Editing a nanobody against a DUF6894 protein

The target was a DUF6894 domain-containing protein from Rhizobiaceae.

Target sequence: MTRYFFHICSRAERIEDREGADFNTLNAALDDARLAAREILAEDVRKGQVDETRMFEIVDESGRLVARMPFSDAIN

Starting nanobody sequence: QVQLVESGGALVQPGGSLRLSCAASGFTSRPVFMRWYRQAPGKEREWVAGMMASSSSKSYEDSVKGRFTISRDDARNTVYLQMNSLKPEDTAVYYCNVLRSEEYWGQGTQVTVSS

Predicted starting complex, target first:
Amino acid sequence: MTRYFFHICSRAERIEDREGADFNTLNAALDDARLAAREILAEDVRKGQVDETRMFEIVDESGRLVARMPFSDAIN
Amino acid sequence: QVQLVESGGALVQPGGSLRLSCAASGFTSRPVFMRWYRQAPGKEREWVAGMMASSSSKSYEDSVKGRFTISRDDARNTVYLQMNSLKPEDTAVYYCNVLRSEEYWGQGTQVTVSS
Repeated sequence: MTRYFFHICSRAERIEDREGADFNTLNAALDDARLAAREILAEDVRKGQVDETRMFEIVDESGRLVARMPFSDAIN
Repeated sequence: QVQLVESGGALVQPGGSLRLSCAASGFTSRPVFMRWYRQAPGKEREWVAGMMASSSSKSYEDSVKGRFTISRDDARNTVYLQMNSLKPEDTAVYYCNVLRSEEYWGQGTQVTVSS
């Protein structure tokens, strides 16, 4: 198990995920990030508040950026 | 409007069990990044447990591992905290939290573990 942190980033702001979540592999973390992004996008669409610059910046326990995932990737 | 409502807090003896619930309403999609925090009198609020999008993404603060279990019921939009082997040190107000484009907090539910 490795802890990953899923910061929500956009052109204007960064919302830090201070707690993170544990996954066996980075691929498992990416799969869950796609599910989370879909739910956040669905909410934003219904509110009429879609920010197309939004992405996850996924960071490991050492503070290293291991992936960037635009929310748009979750629906392609 | 988004609301998080905790329930299930009670007075319980050491060694007892409680199940807290956090009912989420006002979200138009399934909530993700659901977490429990607690705050004891005179102390800073601390994280207890969390889950991300799937049920396999659970994590726990070290002092509660093996005693507490987070879970969710998507049909009811509810997250639970099952607390077993309760200790006086677990006495606190327990808060539900959801992280999205902003943070949402519940009002808290009081858990008291005392003889």

Every structure and binding outcome described here was predicted by computation, not measured.

The first variant combined V32I in CDR1 with Y104H in CDR3, and predicted binding was weaker. Isoleucine lay against the same target residues as valine (A36, E39 and I40), so its extra carbon found no new partner. Binder position 104 lost its faint contact with target K47, and binder S29 lost a backbone hydrogen bond to target E43. The starting design remained the parent sequence.

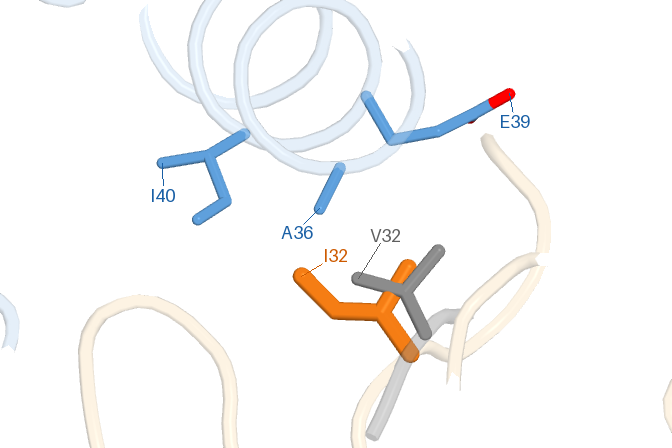
V32I beside target A36, E39 and I40, with the old side chain gray, the new one orange and target residues blue. Dashes in these pictures mark polar contacts in a single prediction; the text counts only contacts that most of the models share.

R30S in CDR1 with M52R in CDR2 was predicted to be severely damaging. Binder R30 had formed a salt bridge with target E39, while M52 had rested on a largely nonpolar target patch including F6, F23 and A33. The variant could not be placed reliably, so it is only an inference that this patch disfavored a charge. Neither edit was kept.

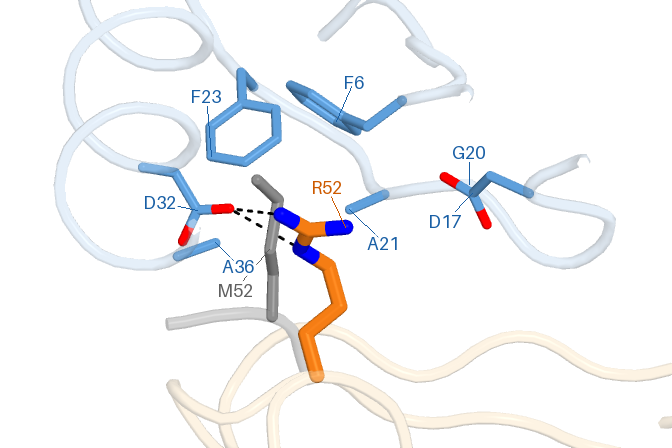
M52R with target F6, A21, F23 and D32.

With K58T and S59A, both in CDR2, computed binding went up. The old residues had only grazed the target. Now binder T58 made a backbone-to-backbone hydrogen bond with target D22, and the methyl group of A59 sat against target A21. This closer fit apparently outweighed the hydrogen bonds that CDR1 lost to target E43, and both edits entered the parent sequence.

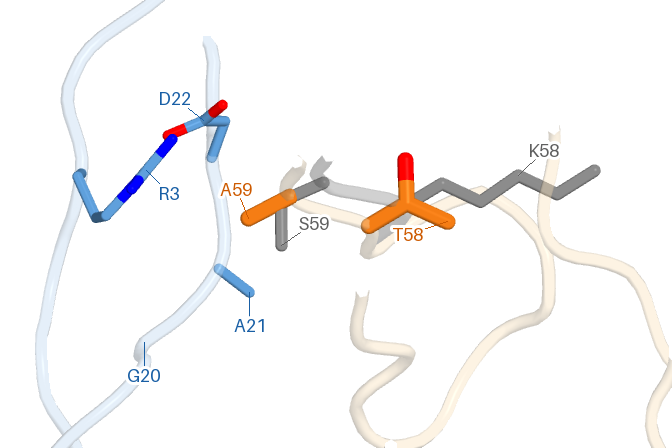
K58T and S59A near target R3, G20, A21 and D22.

A variant carrying R30F in CDR1 and R100K in CDR3 was predicted to bind far more weakly and was dropped. The binder's arginines had faced acidic residues on a target helix, R30 touching E39 and R100 pairing with E43. Phenylalanine may have suited that surface poorly, but no dependable model of the complex emerged.

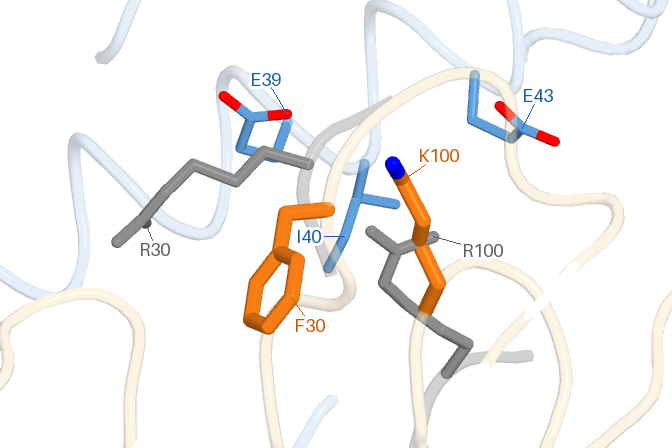
R30F and R100K with target E39, I40 and E43.

S54T and S57G in CDR2, together with L99Q in CDR3, were predicted to be beneficial. Threonine kept serine's hydrogen bonds to target D32 and added packing against it, while binder S101 gained a hydrogen bond to target R54. The other two edits loosened contacts, G57 with target F23 and D32 and Q99 with target I15. The source of the gain was therefore uncertain, but all three joined the parent sequence.

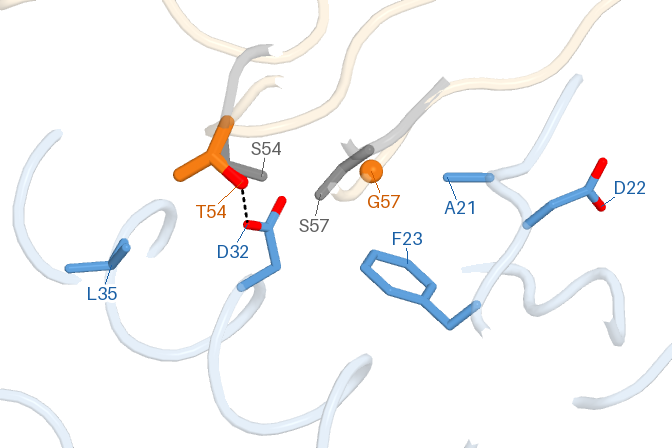
S54T and S57G near target F23, D32 and L35.

Computed binding went down with F33W in CDR1 and R100L in CDR3. Tryptophan retained phenylalanine's contacts with target F6 and F56 and also reached A36 and I40, but binder V32 lost touch with I40. Leucine could not reproduce arginine's salt bridge to target E43. Either loss may have mattered, and the parent sequence stood.

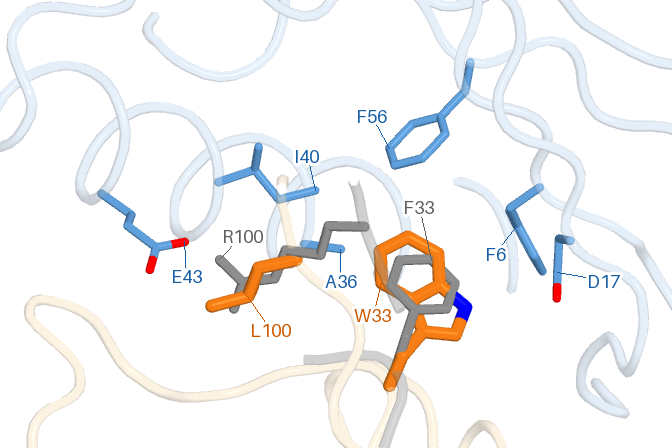
F33W and R100L with target F6, I40, E43 and F56.

The CDR1 pair F33Y and R35Y was predicted to be deleterious and was set aside. Binder Y33 hydrogen-bonded to the backbone of target F6 instead of packing against F6 and F56. Binder Y35 replaced a salt bridge to target D17 with a hydrogen bond. The new polar contacts seemingly did not repay the lost packing and charge pairing.

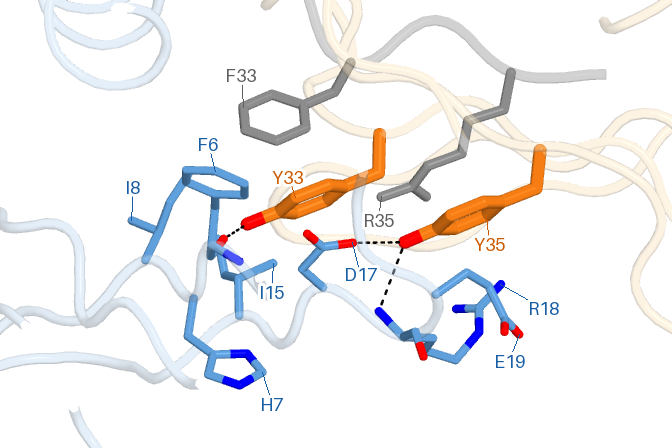
F33Y and R35Y beside target F6, D17, R18 and E19.

F33W, M52F and R100L, one edit in each CDR, were predicted to be neutral together, leaving the parent sequence unchanged. Binder F52 kept methionine's contacts and added target A36, while W33 hydrogen-bonded to target D17. Since F33W and R100L alone had lowered predicted binding in the same parent sequence, the comparison suggested that M52F made up the difference.

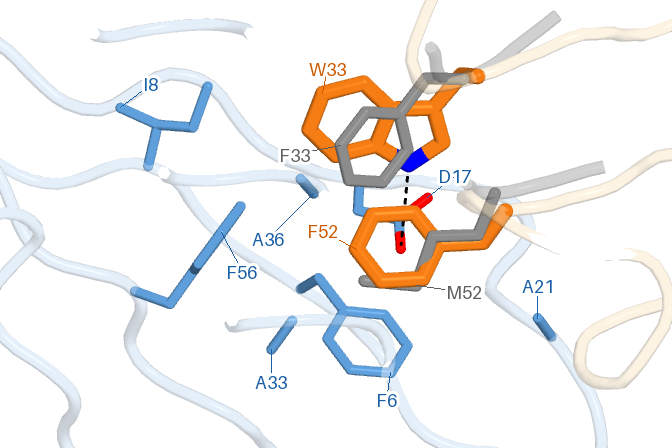
M52F and F33W among target F6, D17, A36 and F56.

Predicted binding was much weaker with A53P and S56G in CDR2 plus R100T in CDR3. Proline has no amide hydrogen, and binder position 53 lost its backbone hydrogen bond to target D32 along with packing against D32 and L35. Binder T100 exchanged a salt bridge to target E43 for a hydrogen bond and left I40. These effects could not be separated, and no edit was retained.

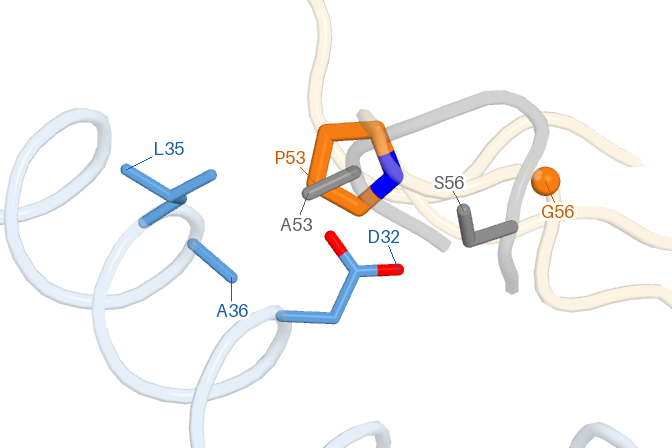
A53P and S56G near target D32, L35 and A36.

F33V in CDR1 with A53R in CDR2 was predicted to be highly deleterious and was discarded. No trustworthy binding arrangement was found. Valine may have been too short to reach target F6 and F56, and arginine too bulky where alanine had fitted against the target helix.

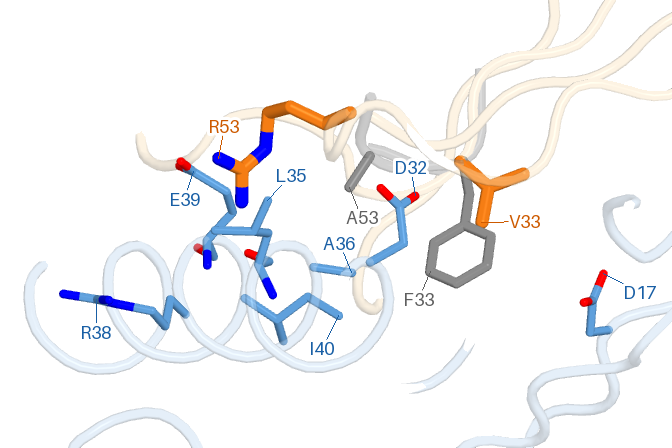
A53R and F33V overlaid on the parent sequence's pose, with target D17, D32, L35 and A36.

When R30G and F33L were made in CDR1, computed binding dropped sharply, and the parent sequence stayed as it was. The edits removed a side chain that had lain along target E39 and a ring that had met target F6 and F56. What replaced those contacts was unclear, because the binder's placement was uncertain.

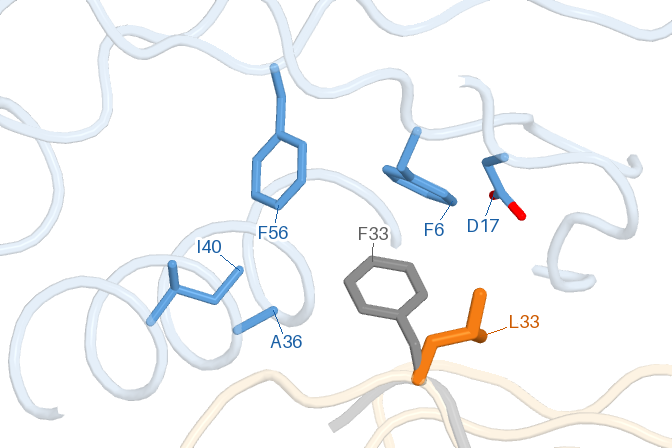
F33L superimposed on the parent sequence's pose, beside target F6, D17 and F56.

M52F in CDR2 with N replacing R in the CDR3 edit R100N was predicted to be advantageous. Binder F52 covered target F6, F23, D32 and A33 as methionine had, and extended to A36 and F56, while binder F33 shifted from target F56 toward D17. Binder N100 stayed against target I40 and E43 without the salt bridge, and A53 lost its hydrogen bond to target D32, so neither bond appeared essential. Better filling of the nonpolar patch was the likely benefit, in line with the earlier M52F comparison. Both edits passed into the parent sequence.

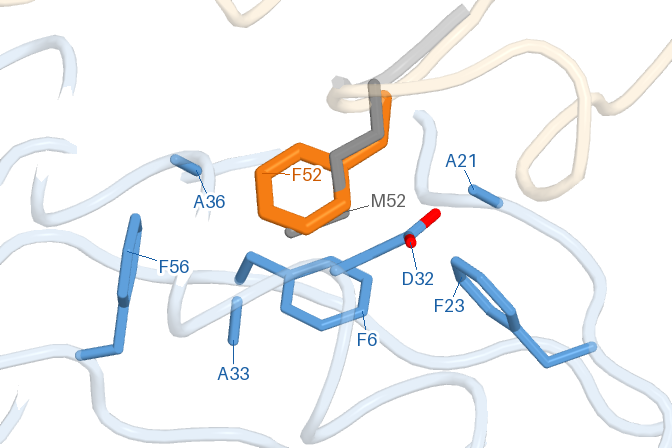
M52F among target F6, F23, A33, A36 and F56.

The CDR2 edits F52L and T54R gave a variant predicted to bind much more weakly, and it was not kept. Of phenylalanine's target partners, leucine retained only F6 and D32, probably leaving the patch underfilled. The new arginine lay against target L35 and formed no salt bridge with nearby D32.

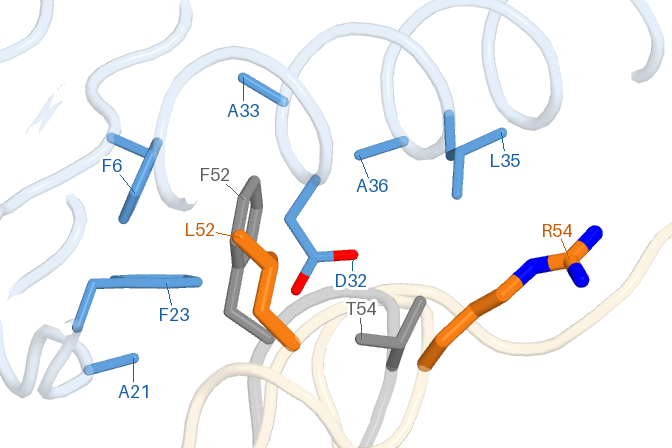
F52L and T54R with target F6, F23, D32 and L35.

F52R and T58I, also in CDR2, were predicted to be strongly damaging and were rejected. Binder R52 formed a salt bridge with target D32 but abandoned F23, A33, A36 and F56. Binder I58 preserved the backbone bond to target D22, which pointed to lost packing at position 52 as the likelier cause.

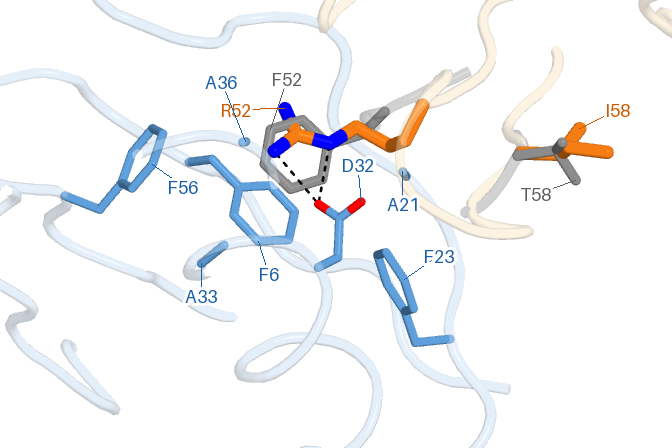
F52R and T58I near target F6, A21, F23 and D32.

With A53L and T58W in CDR2, predicted binding was weaker, so the parent sequence was retained. Binder position 53 moved from target D32 to L35 and A36, and W58 touched target M1 while keeping its bond to D22. However, binder F52 lost target F56 and N100 lost target I40, suggesting that the added bulk disturbed the fit elsewhere.

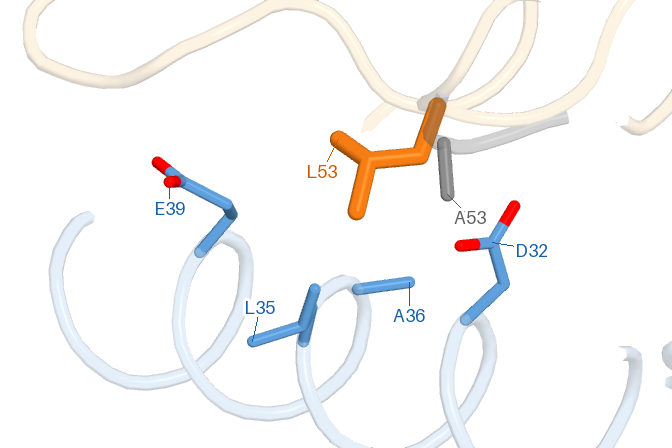
A53L beside target D32, L35, A36 and E39.

F33I in CDR1 and Y104G in CDR3 sent computed binding steeply down and were not adopted. The complex was too uncertain to interpret. Binder F33 had contacted target F6 and D17, whereas Y104 had only brushed target K47, although glycine there might also have made the loop more flexible.

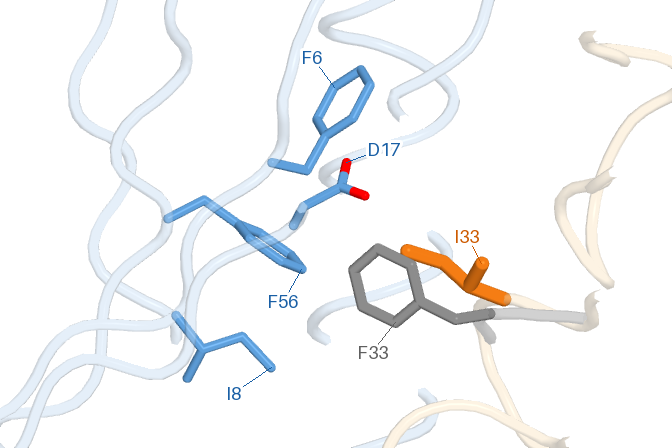
F33I overlaid on the parent sequence's pose, with target F6, I8, D17 and F56.

Combining F33E in CDR1 with the CDR2 reversions G57S and A59S was predicted to be very deleterious. Binder E33 gave up the packing against target F6 and brought a negative charge close to D17, a likely repulsion. Both serines made hydrogen bonds, to target D32 and G20, but binder T58 lost its backbone link to target D22. The variant was dropped.

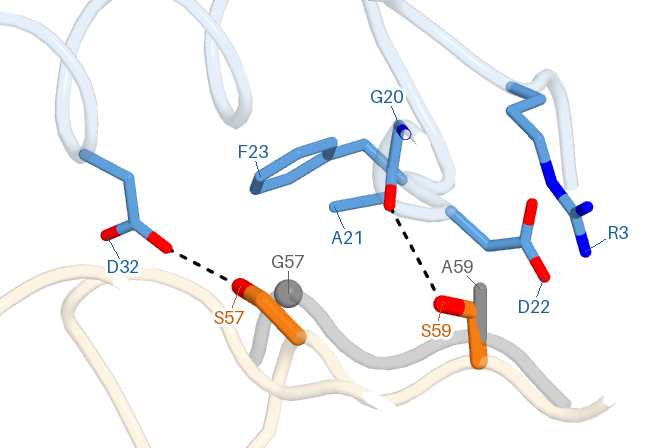
A59S and G57S near target G20, A21, F23 and D32.

A variant with F27I and F33L in CDR1 and T58E in CDR2 was predicted to bind far more weakly and was discarded. Binder position 27 stayed peripheral, and E58 kept the backbone bond to target D22. The clearest change was at binder L33, which had no lasting contact with the target.

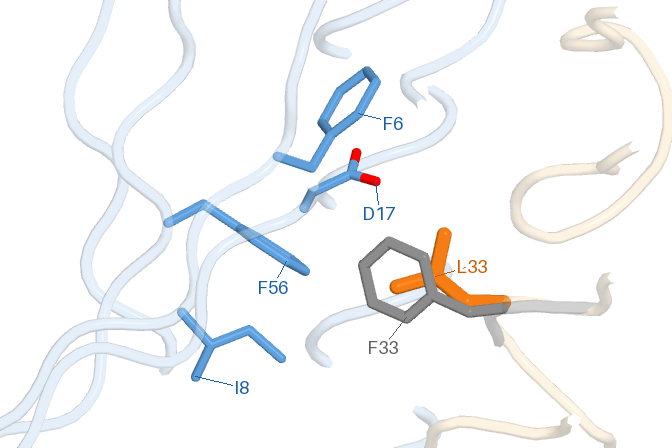
F33L with target F6, I8, D17 and F56.

Pairing F33L in CDR1 with S101G in CDR3 made predicted binding much weaker. Leucine again failed to engage the target, and glycine removed the hydrogen bond to target R54. New hydrogen bonds from binder T28 and S29 to target E43 evidently did not compensate, and neither edit was carried forward.

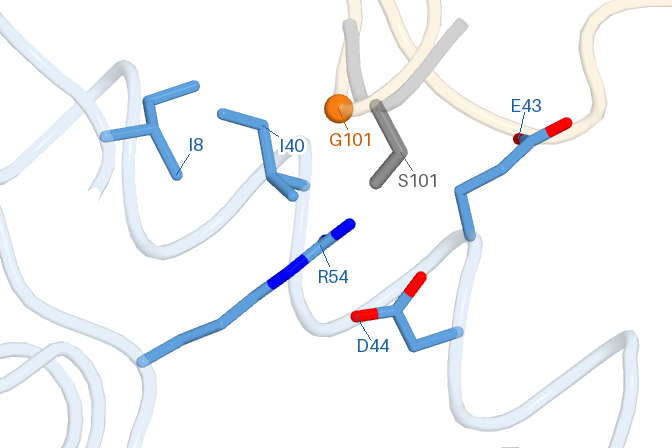
S101G near target I40, E43, D44 and R54.

The best design overall carried M52F, S54T, S57G, K58T, S59A, L99Q and R100N. It was predicted to bind far more tightly than the starting nanobody, with a confidently modelled interface.

Final sequence: QVQLVESGGALVQPGGSLRLSCAASGFTSRPVFMRWYRQAPGKEREWVAGMFATSSGTAYEDSVKGRFTISRDDARNTVYLQMNSLKPEDTAVYYCNVQNSEEYWGQGTQVTVSS

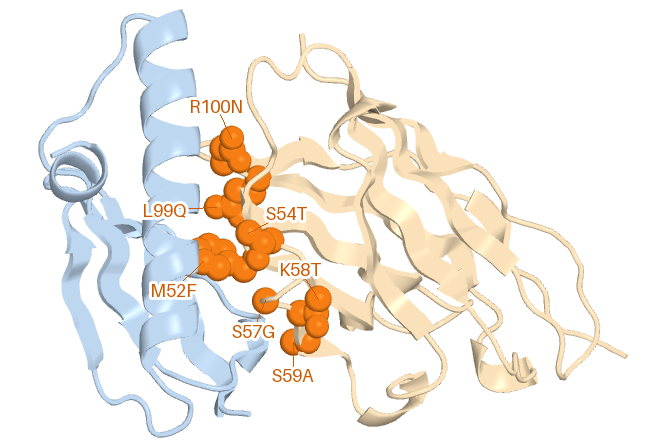
The whole final complex, with the target pale blue, the binder pale orange and side chains that differ from the start as orange spheres.

The predictions favored an interface built around phenylalanines at binder positions 33 and 52, both meeting target F6. At 52, the ring covered the nonpolar patch more fully than methionine, while variants with leucine or arginine fared far worse. At 33, variants with aliphatic or acidic side chains fared far worse, and those with tyrosine or tryptophan at best broke even, though other edits always accompanied these changes.

Around that core, the predictions favored compact CDR2 residues: A53 and T54 against target D32, glycine at 57, T58 pairing its backbone with target D22, and A59 against target A21. They also favored keeping binder R30 and R35 opposite target E39 and D17, V32 against the target helix, and the polar N100 and S101 beside target E43 and R54. They argued against charge at binder positions 33 and 52, bulk or proline at 53, and trading aromatic packing for an extra hydrogen bond or salt bridge.